The target is 50S ribosomal protein L24 from the TACK group.

Target sequence: MKNAGTGKISVHLSGELREKHGRRSLRVRKGDGVAVIRGDFEGVEGTVTRVDSKRGFVFVEGVSRESADGKQVPVPLRASSLVIKKLKLDDEFRKRKVERAVREGGESGK

Starting nanobody, numbered sequentially like the target: QVQLVESGGGVVQAGGSLRLSCAASGSTSSIFRMAWYRQAPGNVRRLVAAIIPDLGYINYEDSVRGRFTISRDNAENTVSLQMNSLKPEDTAIYYCNVKLKQRPGTPPTESWGQGTQVTVSS

A model of the two together, with the target as the first chain:
Amino acid sequence: MKNAGTGKISVHLSGELREKHGRRSLRVRKGDGVAVIRGDFEGVEGTVTRVDSKRGFVFVEGVSRESADGKQVPVPLRASSLVIKKLKLDDEFRKRKVERAVREGGESGK
Amino acid sequence: QVQLVESGGGVVQAGGSLRLSCAASGSTSSIFRMAWYRQAPGNVRRLVAAIIPDLGYINYEDSVRGRFTISRDNAENTVSLQMNSLKPEDTAIYYCNVKLKQRPGTPPTESWGQGTQVTVSS
Repeated sequence: MKNAGTGKISVHLSGELREKHGRRSLRVRKGDGVAVIRGDFEGVEGTVTRVDSKRGFVFVEGVSRESADGKQVPVPLRASSLVIKKLKLDDEFRKRKVERAVREGGESGK
Repeated sequence: QVQLVESGGGVVQAGGSLRLSCAASGSTSSIFRMAWYRQAPGNVRRLVAAIIPDLGYINYEDSVRGRFTISRDNAENTVSLQMNSLKPEDTAIYYCNVKLKQRPGTPPTESWGQGTQVTVSS
């Protein structure tokens, strides 16, 4: 069941991003760089191409399969299969959200 | 091609400790994820712990969290599993596993070790 009317999809941040921004997760957006950490596509890295908040799915560049017709069909992924490696910081609201967590929480996490 | 050699298995009393080690050789620059799995008699092989070094990501099976520690030696392409407070239910064959970085749209490529027996006696 999706969240009550919001459809927010939070994805864990890489260790580097956790250290830099002092948070463990962030709402994923189109343009973020992610890695797939489980499932048939584990090991694939790519850019988020679409987020389906209603159904709770994330789509990643190159993550697709061939249908019976021979067409390439995007494979939806759940947040739990992804880690954000690279944030798209294209607006001031998102920049401020990640900046406000930068205080004592920035020690090394390996 | 990645070859994996496990070591460190054996017999230990309940409450004891063992350290498993897995050395990777061959085309190791493309390793994405290193992991330990285990298989008890009559059961399917299950993940115990995994590390994705480039992401700083570590995951543990719930039953071993707090007792087992996975770590990687960057210079040696070696992954270790420190197993403390061992219980008879931890008895299993432990397998080292690596998964390689893959291009989008290709199937995952992985390698397995031959396994090392861990036996925890009451």

All structures and effects described here come from computation, and none has been measured in an experiment.

## Step 1: R33M

R33M, in the binder's CDR1, is expected to reduce affinity. Arg33 forms a salt bridge with target Glu42, which neutral methionine cannot do. The mutant has no reliably predicted binding mode, so the lost charge is only a likely cause. The starting design remains the incumbent, the best so far.

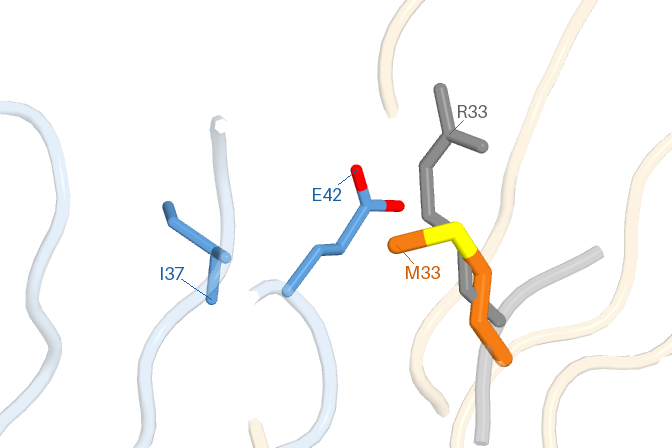
R33M beside target Ile37 and Glu42, with the old side chain gray, the new one orange and target residues blue. Each close-up shows one of several predicted models, with close polar atoms joined by dashes; the description keeps to bonds found in a majority of the models.

## Step 2: P104A

Little change in affinity is expected from P104A in CDR3, and it is not kept. Pro104 rests against target Gly62; alanine retains that contact and also meets Val44. The proline ring appears dispensable.

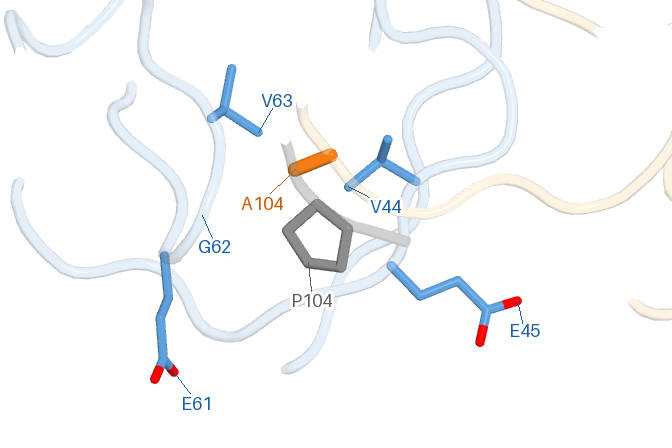
P104A with target Val44, Glu61 and Gly62.

## Step 3: L55S

L55S, in CDR2, is expected to reduce affinity sharply and is discarded. Leu55 lies against target Ala35, Val83 and Lys85, while its backbone hydrogen-bonds to that of Gly15. The mutant cannot be placed with confidence, but small, polar serine would probably leave this largely nonpolar surface uncovered.

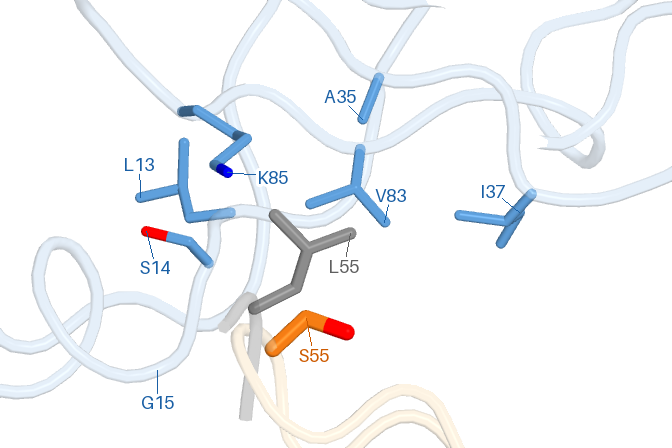
L55S with target Gly15, Ala35, Val83 and Lys85.

## Step 4: L55I

L55I is also expected to reduce affinity, so leucine stays. Isoleucine matches it in size and hydrophobicity but branches closer to the backbone. The modelled complex is uncertain, though the outcome suggests that shape matters against target Ala35 and Val83.

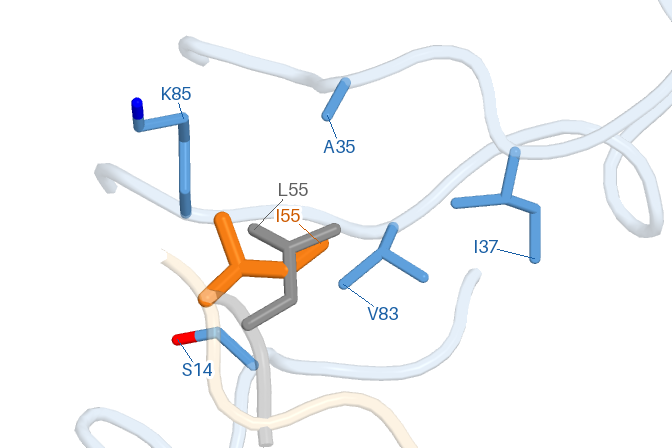
L55I with target Ala35, Val83 and Lys85.

## Step 5: L55M

With L55M, a large reduction in affinity is expected, and the incumbent stands. Methionine is hydrophobic but unbranched and more flexible, and again no dependable arrangement emerges. The site seems to need leucine's particular shape.

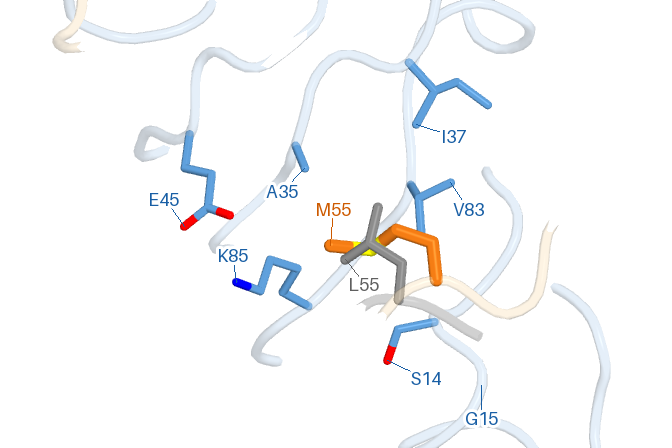
L55M with target Gly15, Ala35, Val83 and Lys85.

## Step 6: F32Y

F32Y, in CDR1, is expected to reduce affinity and is dropped. Phe32 covers target Ala35, Glu42 and Gly43. Tyrosine adds a hydroxyl at the ring's tip that may be poorly accommodated, although the mutant's placement is too uncertain to tell.

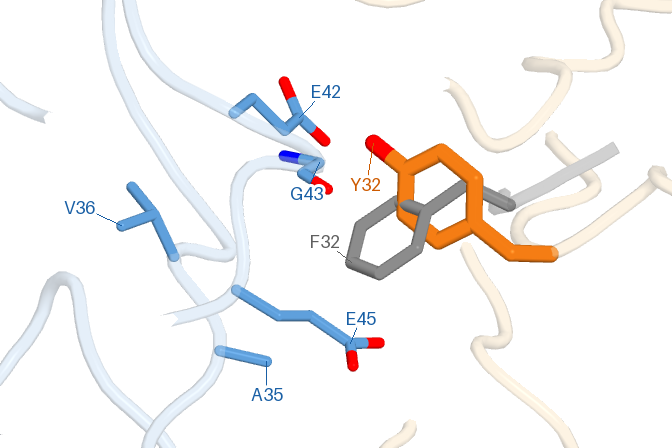
F32Y with target Ala35, Glu42 and Gly43.

## Step 7: P108R

P108R, in CDR3, should leave affinity about the same and is not adopted. Pro108 has no consistent contact with the target. Arginine reaches target Asp40 and hydrogen-bonds to its backbone, a gain perhaps offset by the cost of ordering a long side chain.

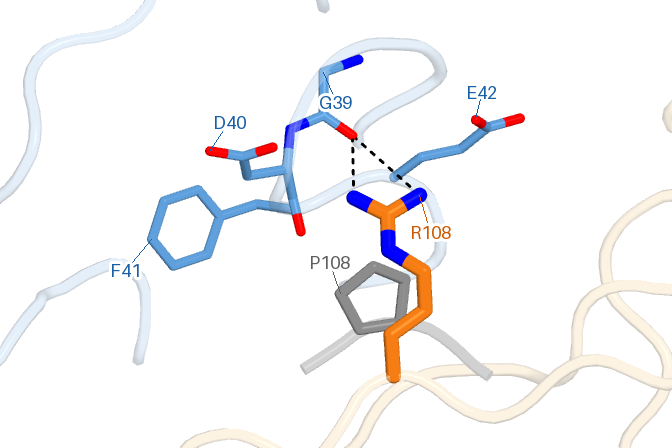
P108R with target Asp40 and Glu42.

## Step 8: F32W

F32W is expected to enhance affinity and becomes the incumbent. Tryptophan gives up phenylalanine's contact with target Ala35, stays against Glu42 and Gly43, and adds a hydrogen bond to Glu42. Its broad ring carries a donor in a different place from tyrosine's, which may explain their opposite outcomes.

CDR3 contacts shift too: binder Pro108 now meets Glu42, while Gln102 loses its backbone hydrogen bond to target Gly43 and its packing against Gly43 and Val44.

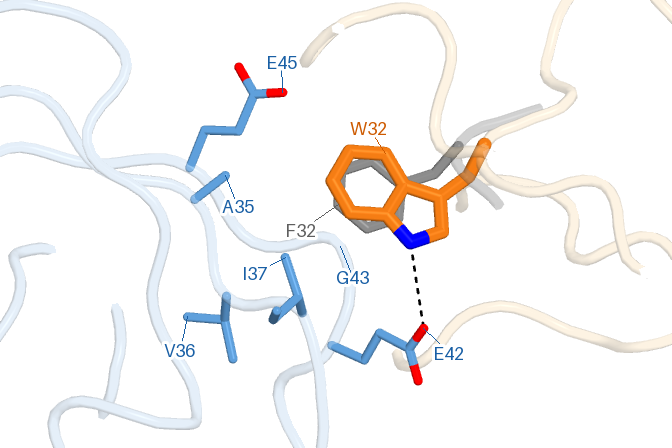
F32W with target Ala35, Glu42 and Gly43.

## Step 9: R33V

Reduced affinity is expected for R33V, so arginine is retained. In this incumbent Arg33 only grazes target Glu42, as does valine, so direct contacts do not explain the loss. As with methionine, removing positive charge near the glutamate may be responsible.

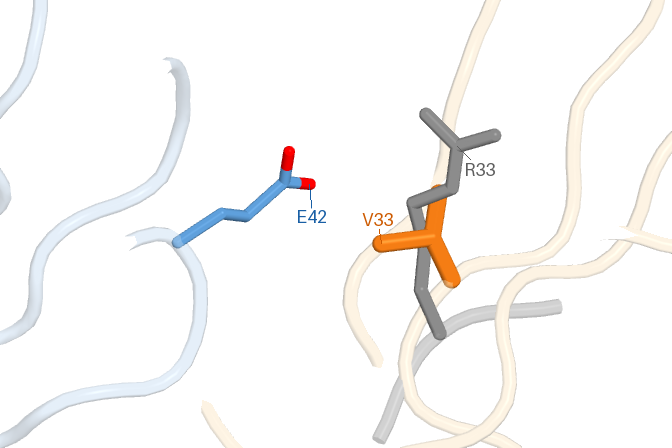
R33V with target Glu42.

## Step 10: P108L

P108L is expected to enhance affinity and joins F32W in the incumbent. Proline touches only target Glu42, whereas leucine extends over Gly43 as well. Glycine leaves its backbone exposed, plausibly offering a close fit for a nonpolar side chain. Binder Lys101 also gains a hydrogen bond to the Gly43 backbone.

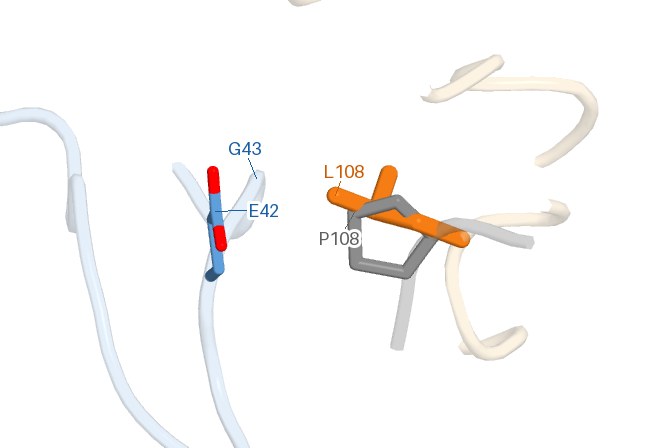
P108L with target Glu42 and Gly43.

## Step 11: I52F

Enhanced affinity is expected from I52F in CDR2, and it is carried forward. Both side chains lie against target Ile37, but the aromatic ring may cover it more fully. The loop also seems to settle differently: binder Gly56 gains a backbone hydrogen bond with target Gly15, while Leu55 loses touch with Val83.

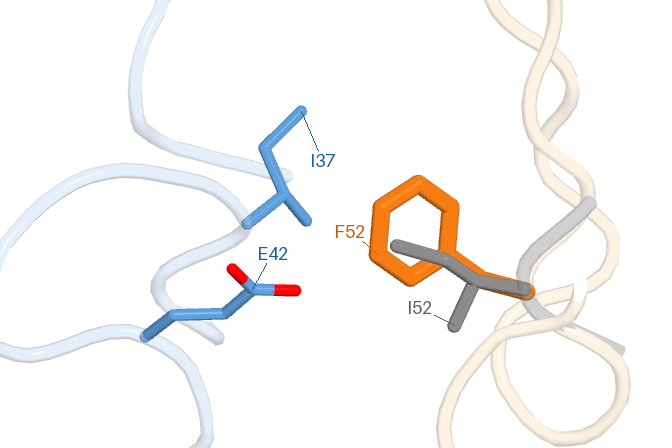
I52F with target Ile37 and Glu42.

## Step 12: K99G

K99G, in CDR3, is expected to leave affinity essentially unchanged and is not kept. Lys99 makes a salt bridge with target Glu42, while glycine has no lasting contact. Binder Arg33 forms a bridge to Glu42 instead, which probably compensates. Meanwhile, binder Trp32 trades its Glu42 hydrogen bond for contact with Ala35, and Leu108 leaves Gly43.

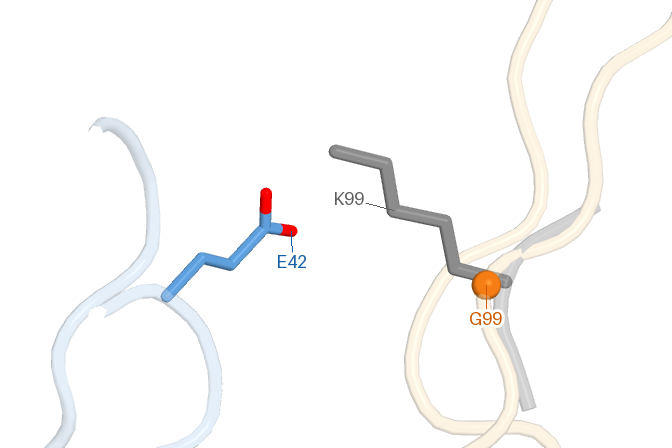
K99G with target Glu42.

## Step 13: Q102R

For Q102R in CDR3, no appreciable change in affinity is expected, and the incumbent stays. Gln102 is by now largely disengaged. Arginine hydrogen-bonds to the backbone of target Asp40 and Glu42 and lies along Gly43 and Val44. However, binder Lys101 loses its Gly43 hydrogen bond and a salt bridge with Glu45, and Leu108 loses Gly43. The gains and losses appear to cancel.

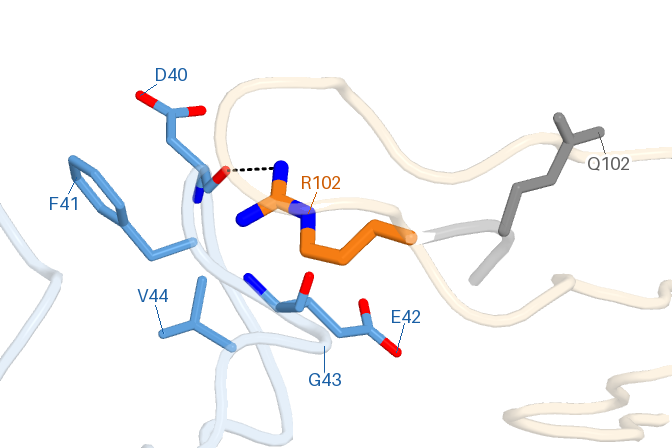
Q102R with target Asp40, Glu42, Gly43 and Val44, the old binder overlaid on the new pose.

## Step 14: L108H

L108H is expected to reduce affinity and is set aside. Histidine keeps contact with target Glu42 and hydrogen-bonds to its backbone, but no longer covers Gly43. Binder Lys101 also loses its bonds to Gly43 and Glu45. New contacts of binder Trp32 with Ile37 and Tyr57 with Arg18 apparently fall short of making up for this.

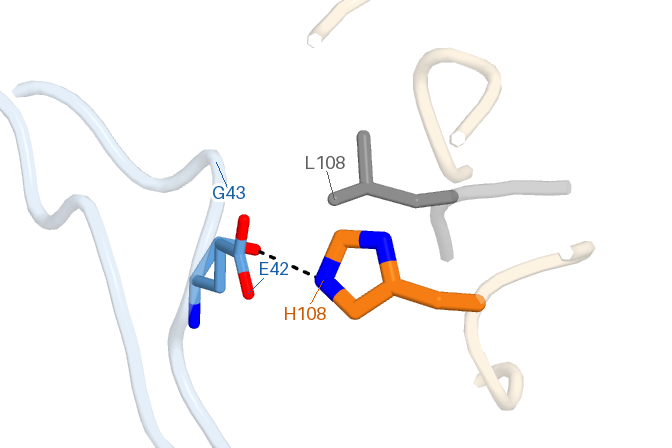
L108H with target Glu42 and Gly43.

## Step 15: R33K

Affinity is expected to hold steady with R33K, which is not adopted. Lysine forms a salt bridge with target Glu42, where arginine makes only glancing contact. Given the methionine and valine outcomes, positive charge seems to matter more than which residue supplies it.

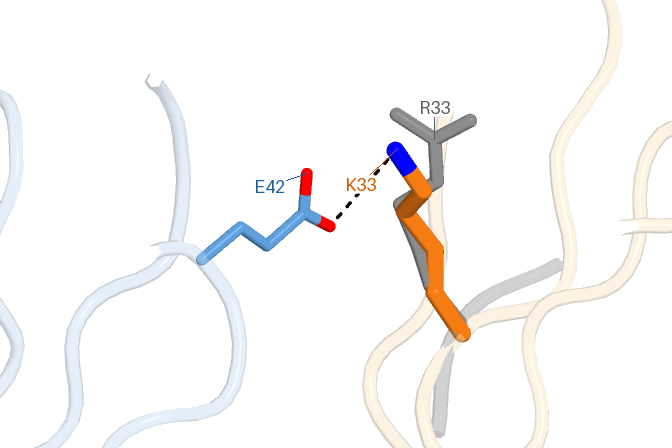
R33K with target Glu42.

## Step 16: Y57W

Y57W, in CDR2, is expected to reduce affinity, so tyrosine remains. Tyr57 sits against target His12, Ile37 and Val83. Tryptophan keeps these contacts and adds Arg18, so the contacts alone do not account for the loss; the bulkier ring may fit less comfortably.

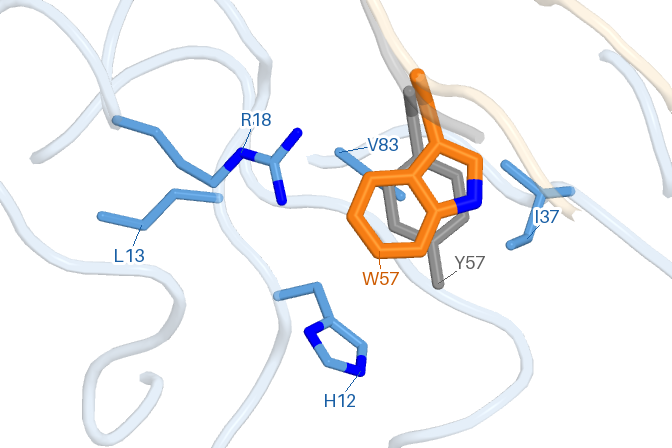
Y57W with target His12, Arg18, Ile37 and Val83.

## The final design

The best design carries F32W, I52F and P108L. It is expected to enhance affinity greatly over the start, and its interface is predicted with confidence.

Final sequence: QVQLVESGGGVVQAGGSLRLSCAASGSTSSIWRMAWYRQAPGNVRRLVAAIFPDLGYINYEDSVRGRFTISRDNAENTVSLQMNSLKPEDTAIYYCNVKLKQRPGTPLTESWGQGTQVTVSS

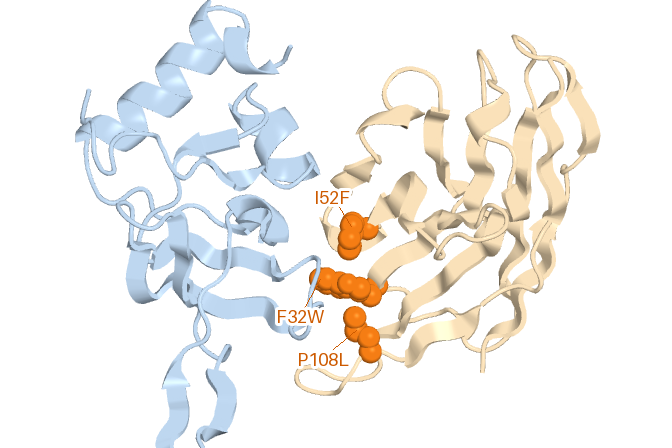
The final complex, with the target pale blue, the binder pale orange and side chains that differ from the start as orange spheres.

## What the target wants

Around target Glu42 and Gly43, the predictions favor tryptophan at binder position 32, for packing and a hydrogen bond, and leucine at 108. They also favor nearby positive charge: arginine or lysine suits position 33, and Lys101 engages Gly43 and Glu45. Lys99 pairs with Glu42 but appears replaceable when Arg33 can take over.

On the target's strand surface, they favor hydrophobic residues of specific shapes: Phe52 against Ile37, Leu55 against Ala35 and Lys85, and Tyr57 against His12, Ile37 and Val83. The backbone at binder positions 55 and 56 holds target Gly15.

The predictions argue against serine, isoleucine or methionine at 55, neutral residues at 33, tyrosine at 32, histidine at 108 and tryptophan at 57. Extra contacts alone, such as those from Arg102 or Ala104, bring no expected gain in affinity.